The target is a phage tail assembly protein from an unclassified Duganella, or possibly one domain of that protein.

Target sequence: MEFSSTKILPIGFTHNGQKITQVTARPVKVRHSIEAVEELGANVSQARLQIGIEARQVRFEGVPEEEYKIDMLLNLADADYAVVVAAIDEAEKKQKAPKPA

Starting binder sequence: SDEEERAKRVAKKALKKIKKKIKKDPKIKKAAEDKSVFPQFFPVTIDDDGDEYFVLFAVWVDDNGKIVLSAIVREIGGGRTKVFQFEFTLDD

Backbone model:
């Protein structure tokens, strides 16, 4: 739950007149994968499904939860997307696998 | 990348492990008859050189009756999720 990584987008984007430059990523959960598949449907491409899953594990500072959409990742500049990927990788590395009983 | 190639190998191992179960699943057989687009999910755990992977297959049947899968792969305790796609027919 507390495993997260926050990074600054080098380019950023505008949402409702506000410049958005900060992303926070958390480790993926099974629900992120299931929800992405159910939203995107049977004909989704590999790349679009990958982005759909990633969109569920990141949030942008200044974008309310109810306004957040997968298109925000799809519309990122390549340099910003690289930072999102780096944030995800860092958050995943912070999480430890549960030990057996 | 090397991580992507490894994840793809893991996805292929996972598919070999679960393919028969998918083909026999009553919901998959019904979807093939009704040409449903509703996905069914099949989880698989794979060990690859001592590292554990979780693979979730999202499975549906296309308009032609072909089984289509997205393999959603992650290393347990590792980096970001990778996605791969596969297809086969029920009669293969």
């Amino acid at each position: 739950m507390e495993f997260s990584s926050t990074k600054i987008l080098p380019i950023g984007f505008t949402h409702n007149g506000q410049k958005i430059t900060q992303v926070t990523a958390r480790p993926v959960k099974v629900r992120h994968s299931i929800e992405a598949v159910e939203e995107l449907g049977a004909n989704v491409s590999q790349a679009r499904l990958q982005i759909g899953i990633e969109a569920r594990q990141v949030r942008f500072e200044g974008v309310p939860e109810e306004e957040y959409k997968i298109d925000m990742l799809l519309n990122l500049a390549d340099a910003d997307y690289a930072v999102v990927v780096a944030a995800i990788d860092e958050a995943e590395k912070k999480q430890k696998a549960p030990k057996p009983a | 990348s090397d991580e992507e190639e490894r994840a793809k190998r893991v996805a292929k191992k996972a598919l070999k492990k679960i393919k028969k179960k998918i083909k026999k699943d009553p919901k998959i057989k019904k979807a093939a008859e009704d040409k449903s687009v509703f996905p069914q999910f099949f989880p698989v755990t794979i060990d690859d050189d001592g590292d554990e992977y979780f693979v979730l297959f999202a499975v549906w049947v296309d308009d032609n009756g072909k089984i289509v899968l997205s393999a959603i792969v992650r290393e347990i305790g590792g980096g970001r999720t990778k996605v791969f796609q596969f297809e086969f027919t029920l009669d293969d």

All structures and binding effects here are model predictions, and experiments might show something different.

The first candidate carries F41L/S70D, and its complex with the target is likely looser than that of the parent sequence, meaning the best design so far. The binder's F41 lies on the first strand against the target's I34 and V37, while S70, on the third strand, grazes the target's L49. The candidate has no reliable pose. Shrinking a hydrophobic contact and placing a charge beside leucine could each be costly, and both mutations are discarded.

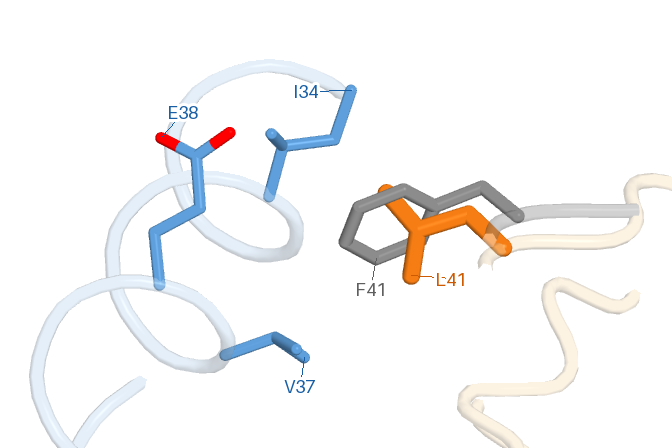
F41L beside the target's I34, V37 and E38, with the old side chain gray, the new one orange and target residues blue. The close-ups each come from a single predicted structure, whose polar contacts are dashed; the text counts only contacts that most of the models share.

Between the parent sequence and F41R/G79I, the predicted better binder is the parent, by a wide margin. Again the binder cannot be placed with confidence. Arginine brings a charge to the nonpolar surface that F41 covered, and isoleucine crowds a loop position where glycine skimmed the target's D89 and E92. Either could be responsible.

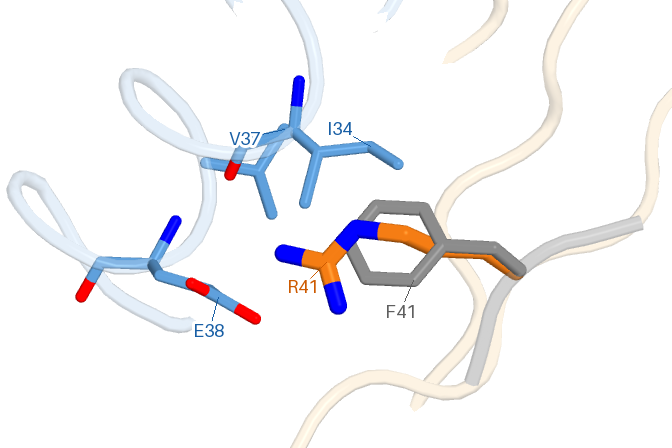
F41R, laid onto the earlier design's pose, near the target's I34, V37 and E38.

For I72Y/R74M, predicted affinity is far lower than for the parent sequence. On the third strand, the binder's I72 rests against the target's S33, L49 and I53, and R74 just reaches the target's V28. With no dependable pose to inspect, we can only suspect that tyrosine is too bulky or that the positive charge is missed. The parent stays.

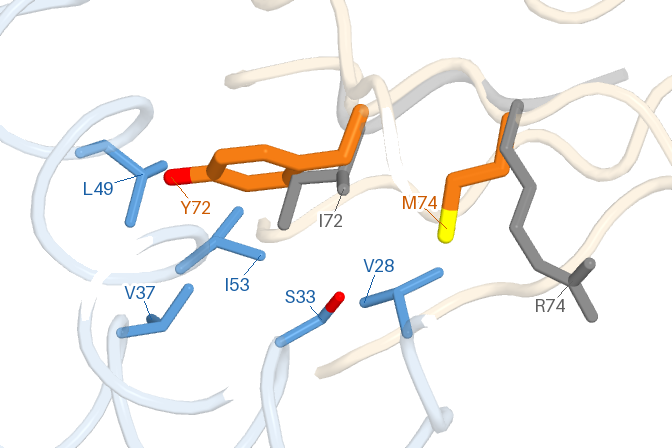
I72Y/R74M, laid onto the earlier design's pose, with the target's V28, S33, V37, L49 and I53.

With R74K in place, the binder is predicted to outbind the parent sequence by a large margin. Where arginine only brushed the target's V28, lysine packs against it and forms a salt bridge with the target's E92. The binder's T81 also settles onto V28. This single mutation preserves the charge, so the gain probably comes from fit: the slimmer lysine can lay its carbons on valine while its tip reaches glutamate. R74K enters the parent sequence.

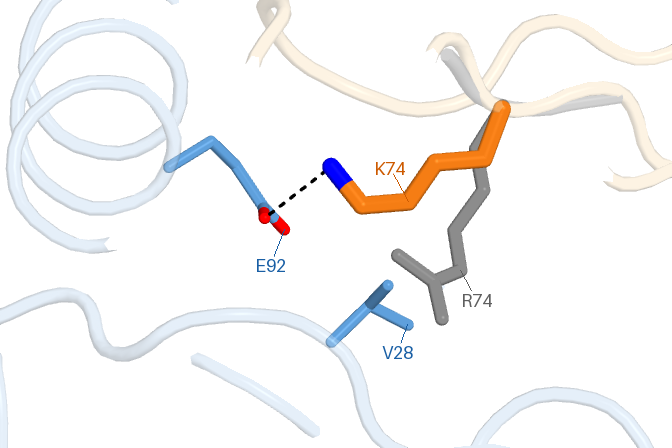
R74K with the target's V28 and E92.

Under P39L/Q85K, engagement of the target is expected to intensify. Leucine keeps proline's contact with the target's V37. On the binder's fourth strand, Q85 hydrogen-bonded to the backbone of the target's V44 and Q46. Lysine bonds to the backbone of A42 and V44 and lies along S45 as well as Q46. Its amino group suits exposed loop carbonyls, though leucine may contribute too. Both mutations are kept.

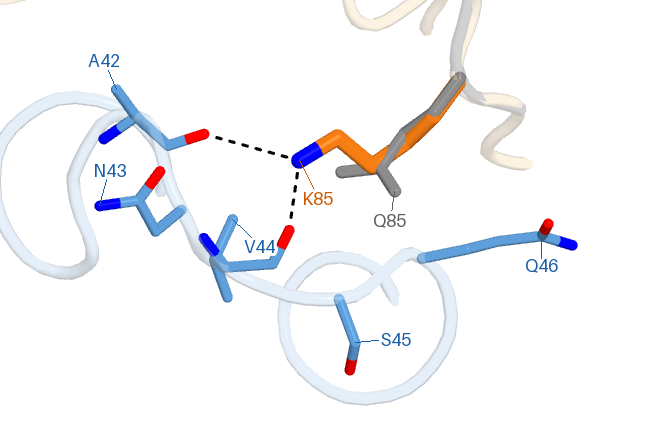
Q85K beside the target's A42, N43, V44, S45 and Q46.

The complex formed with I72G is likely much looser than with the parent sequence. Glycine has no side chain to replace isoleucine's packing against the target's S33 and I53, and a new backbone hydrogen bond between the binder's K85 and the target's Q46 does not compensate. The mutation probably leaves a cavity and may also destabilize the strand, so I72 stays.

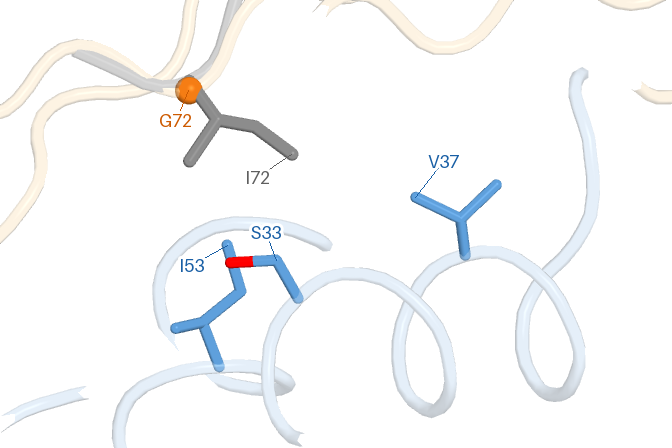
I72G with the target's S33, V37 and I53.

Set against R80F/K82S, the parent sequence is predicted to be much the better binder and is retained. The binder's loop residue R80 packs on the target's V85, I88 and D89, with a backbone hydrogen bond to D89, while K82 only skims the target's Q50. No trustworthy pose emerges for the candidate. Removing two positive charges near an acidic stretch of the target is a plausible cause, but their shares are unknown.

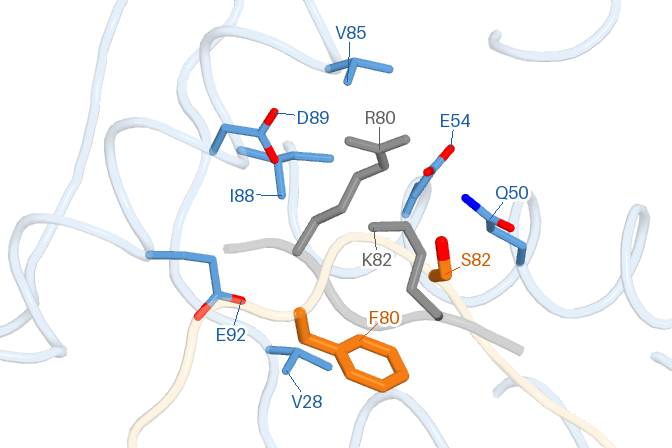
R80F/K82S with the target's V28, Q50, E54, V85, I88, D89 and E92.

D25S/D62L has higher predicted affinity than the parent sequence. The binder's loop position 25 makes no lasting target contact either way. On the second strand, L62 lightly touches the target's A42 and N43, which aspartate did not, and the binder's K85 gains a backbone hydrogen bond to the target's Q46. These modest changes explain little, although shedding negative charge may help. Both mutations are carried forward.

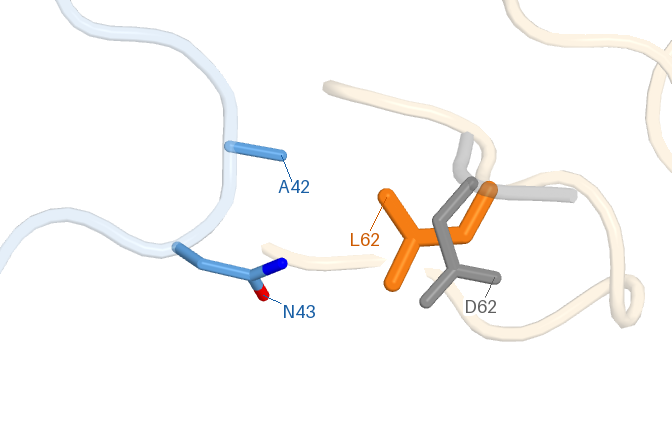
D62L near the target's A42 and N43.

With G78R/G79Y, the modelled binder falls far short of the parent sequence. Both binder glycines sit in a loop that skirts the target's E92 and K93. Y79 now packs on the target's D89 and K93, but R78 comes close to the like-charged K96. The binder's R80 also loses the target's I88, and K85 loses S45. Repulsion or a distorted loop may outweigh the added packing, and the glycines remain.

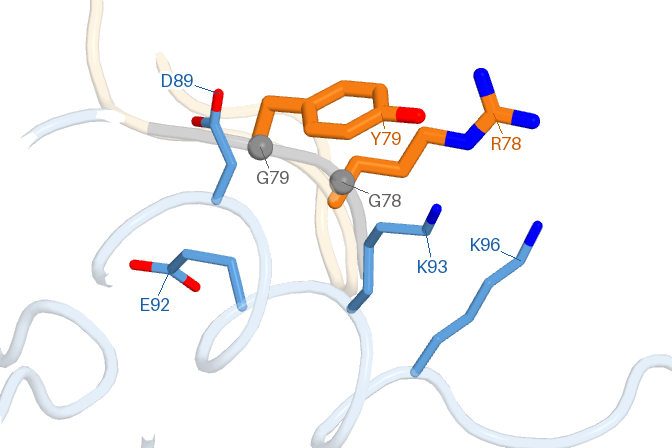
G78R/G79Y beside the target's D89, E92, K93 and K96.

Engagement by D34K/T81A is predicted to persist essentially unchanged. Position 34, on the binder's second helix, has no steady target contact with either charge. Alanine at 81 gives up threonine's light contacts with the target's V28 and I53, while the binder's backbone at 81 and 83 hydrogen-bonds to the target's Q50. Neither original side chain seems essential, and the parent sequence stands.

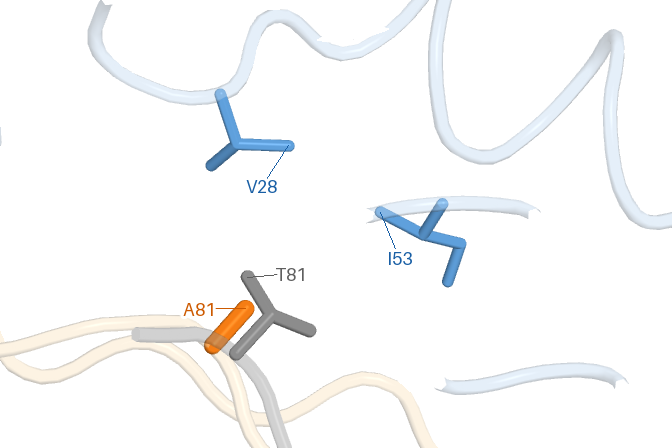
T81A with the target's V28 and I53.

L56E/I72V likely forms a far looser complex than the parent sequence does. The binder's L56, on the second strand, lightly touches the target's V30, S33 and I34, and glutamate holds none of these contacts. The shorter V72 keeps the target's I53 but loses S33. The binder's T81 gains contacts with V28 and Q50, yet thinner hydrophobic cover of the target's helix probably matters more. Neither mutation is kept.

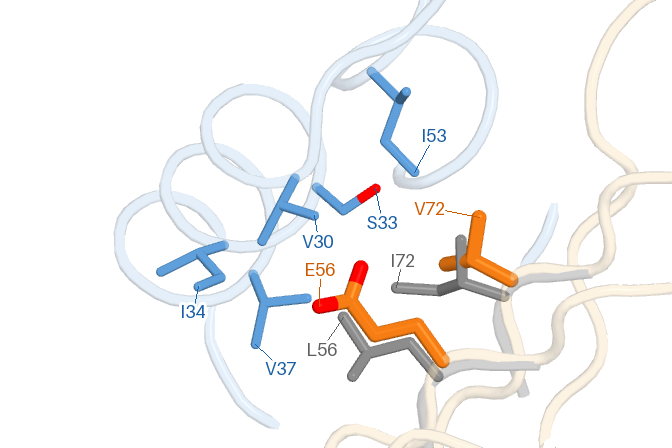
L56E/I72V with the target's V30, S33, I34, V37 and I53.

Of the parent sequence and G78S/K85A, the parent is expected to bind better and is kept. Serine at the binder's position 78 makes only glancing contacts, as glycine did. A85 retains packing and a backbone hydrogen bond with the target's Q46, but loses lysine's bonds to A42 and V44 and its contact with S45. Lost reach is the clearer explanation, though serine could also constrain its loop.

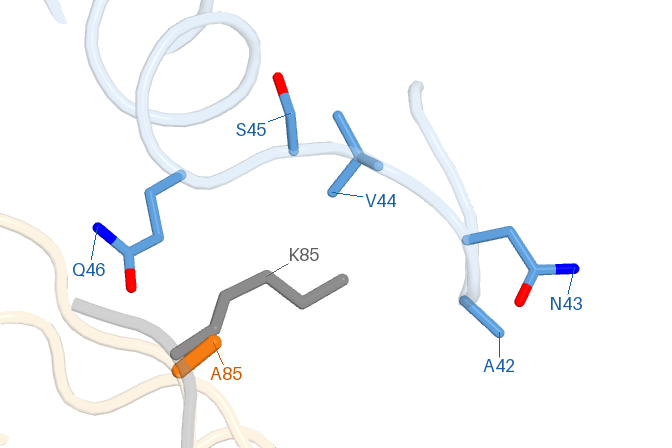
K85A beside the target's A42, N43, V44, S45 and Q46.

Predicted affinity for S70K/F84Y is far below that of the parent sequence. The binder's K70 packs on the target's A42 and hydrogen-bonds to its backbone, while Y84 grazes the target's Q46 just as phenylalanine did. Contacts with the target's E38 and Q50 appear, but the binder's I72 loses S33, and K85 stops packing on S45 and Q46. The new lysine may crowd the loop that K85 already holds. The candidate is dropped.

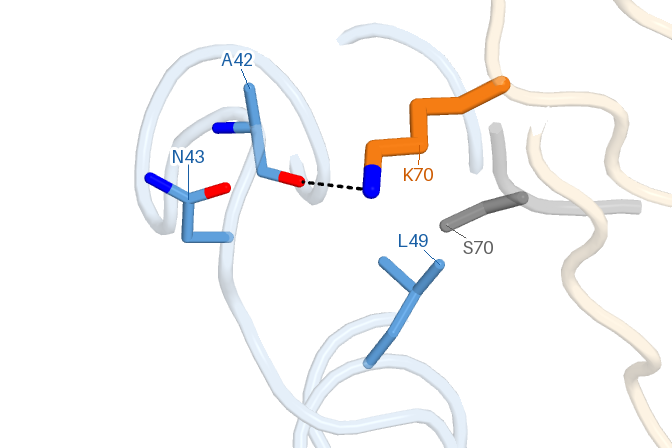
S70K with the target's A42, N43 and L49.

Carrying F54M/L62A, the binder appears in the prediction to underperform the parent sequence. Both positions are on its second strand, where F54 brushes the target's V30 and L62 brushes A42 and N43. Neither replacement keeps a steady contact. Light peripheral contacts may therefore count, or these residues may support the binder's fold. Both mutations are set aside.

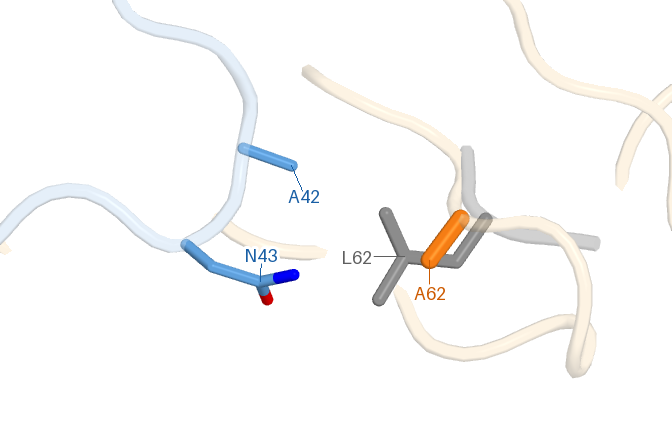
L62A near the target's A42 and N43.

E4L leaves predicted engagement about where it was. Neither glutamate nor leucine at this spot on the binder's first helix makes steady contact with the target. The binder's T81 gains a backbone hydrogen bond to the target's Q50, and K85 loses S45. Since these contacts shift after a distant mutation, they deserve little weight alone. The parent sequence is unchanged.

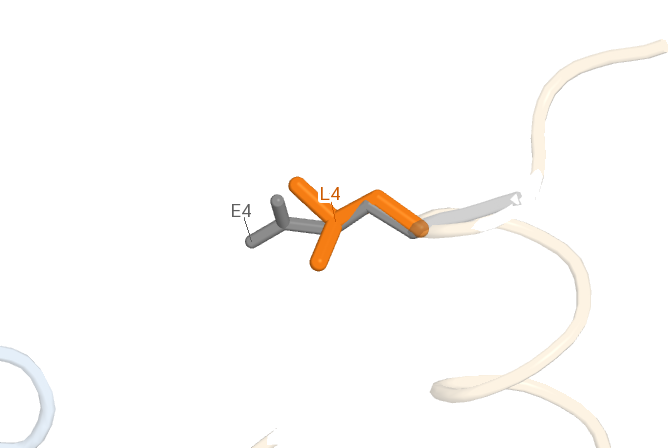
E4L, with no target residue close enough to be drawn.

With L62F/F84Y, the complex is likely looser than with the parent sequence. The binder's F62 packs more fully than leucine on the target's A42 and N43, and Y84 still just touches Q46, so the contacts do not explain the decline. F84Y has now appeared in two weaker candidates, though never alone. Neither mutation is adopted.

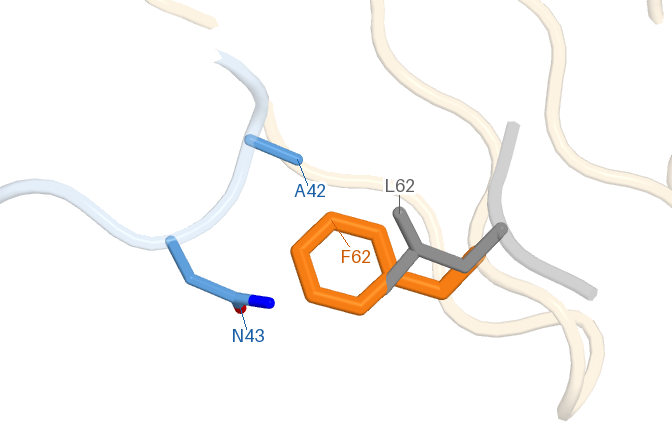
L62F against the target's A42 and N43.

Comparing I72T/F84Q with the parent sequence, the prediction favors the parent, which stays. The binder's T72, smaller and more polar than isoleucine, only grazes the target's S33 and I53, and Q84 remains marginal at Q46. Hydrogen bonds to the target's Q46 and Q50 appear elsewhere, but the binder's K74 leaves V28 and K85 leaves S45. Poorer filling at 72 fits the earlier results, although F84Q may share the cost.

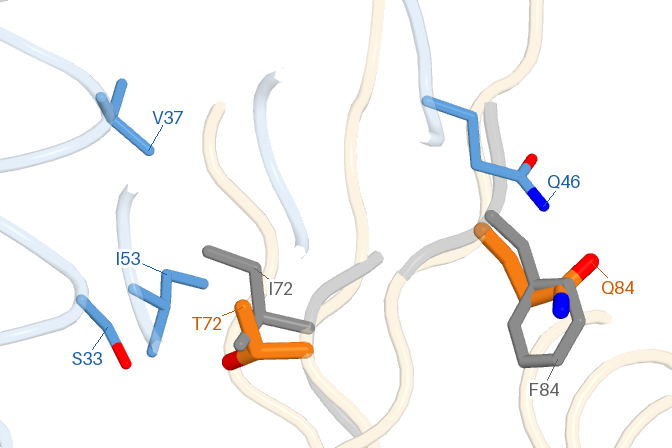
I72T/F84Q with the target's S33, V37, Q46 and I53.

I76F/K85R has a predicted affinity similar to that of the parent sequence. The binder's loop residue F76 finds a new contact with the target's A97. R85 preserves the hydrogen bonds to the target's A42, V44 and Q46, but no longer packs on S45. Arginine seems a workable substitute for lysine here, unless the two mutations offset each other. Neither is carried forward.

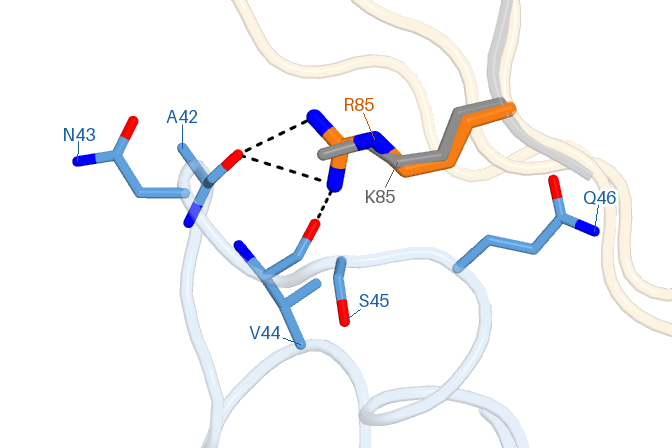
K85R beside the target's A42, N43, V44, S45 and Q46.

The best design overall combines D25S/P39L/D62L/R74K/Q85K. It is predicted to bind far better than the starting design, with a confidently modelled interface.

Final binder sequence: SDEEERAKRVAKKALKKIKKKIKKSPKIKKAAEDKSVFLQFFPVTIDDDGDEYFVLFAVWVLDNGKIVLSAIVKEIGGGRTKVFKFEFTLDD

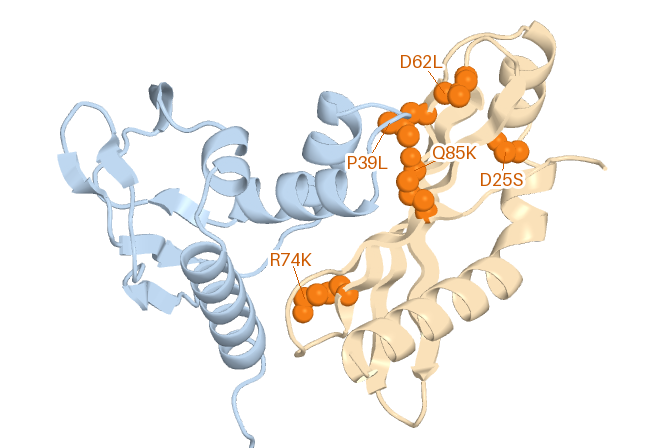
The whole final complex, with the target pale blue, the binder pale orange and side chains that differ from the start shown as orange spheres.

For this target, the predictions favor a sheet that presents hydrophobic side chains, flanked by long, positively charged ones. The binder's L39, F41, A58 and W60 gather around the target's V37, with F41 also covering I34 and W60 reaching G41 and A42. The binder's V83 lies on the target's Q46, L49 and Q50. Isoleucine is favored at binder position 72, against the target's S33 and I53, since every candidate that replaced it fared worse.

Among the charged positions, lysine at 74 has the clearest support, pairing with the target's E92 while packing on V28. The binder's R80 forms a salt bridge with the target's E54 and rests on V85 and I88. Binder position 85 appears to need a long hydrogen-bond donor, lysine or perhaps arginine, that reaches the backbone of the target's A42 and V44.

The predictions discourage removing the side chain at binder position 72. More tentatively, because the evidence comes from paired mutations, they argue against charges at 41, 56 and 70, bulky residues in place of G78 and G79, and replacing R80 or F84. They favor preserving the established packing over adding contacts at the rim, which often appear without any predicted gain in binding.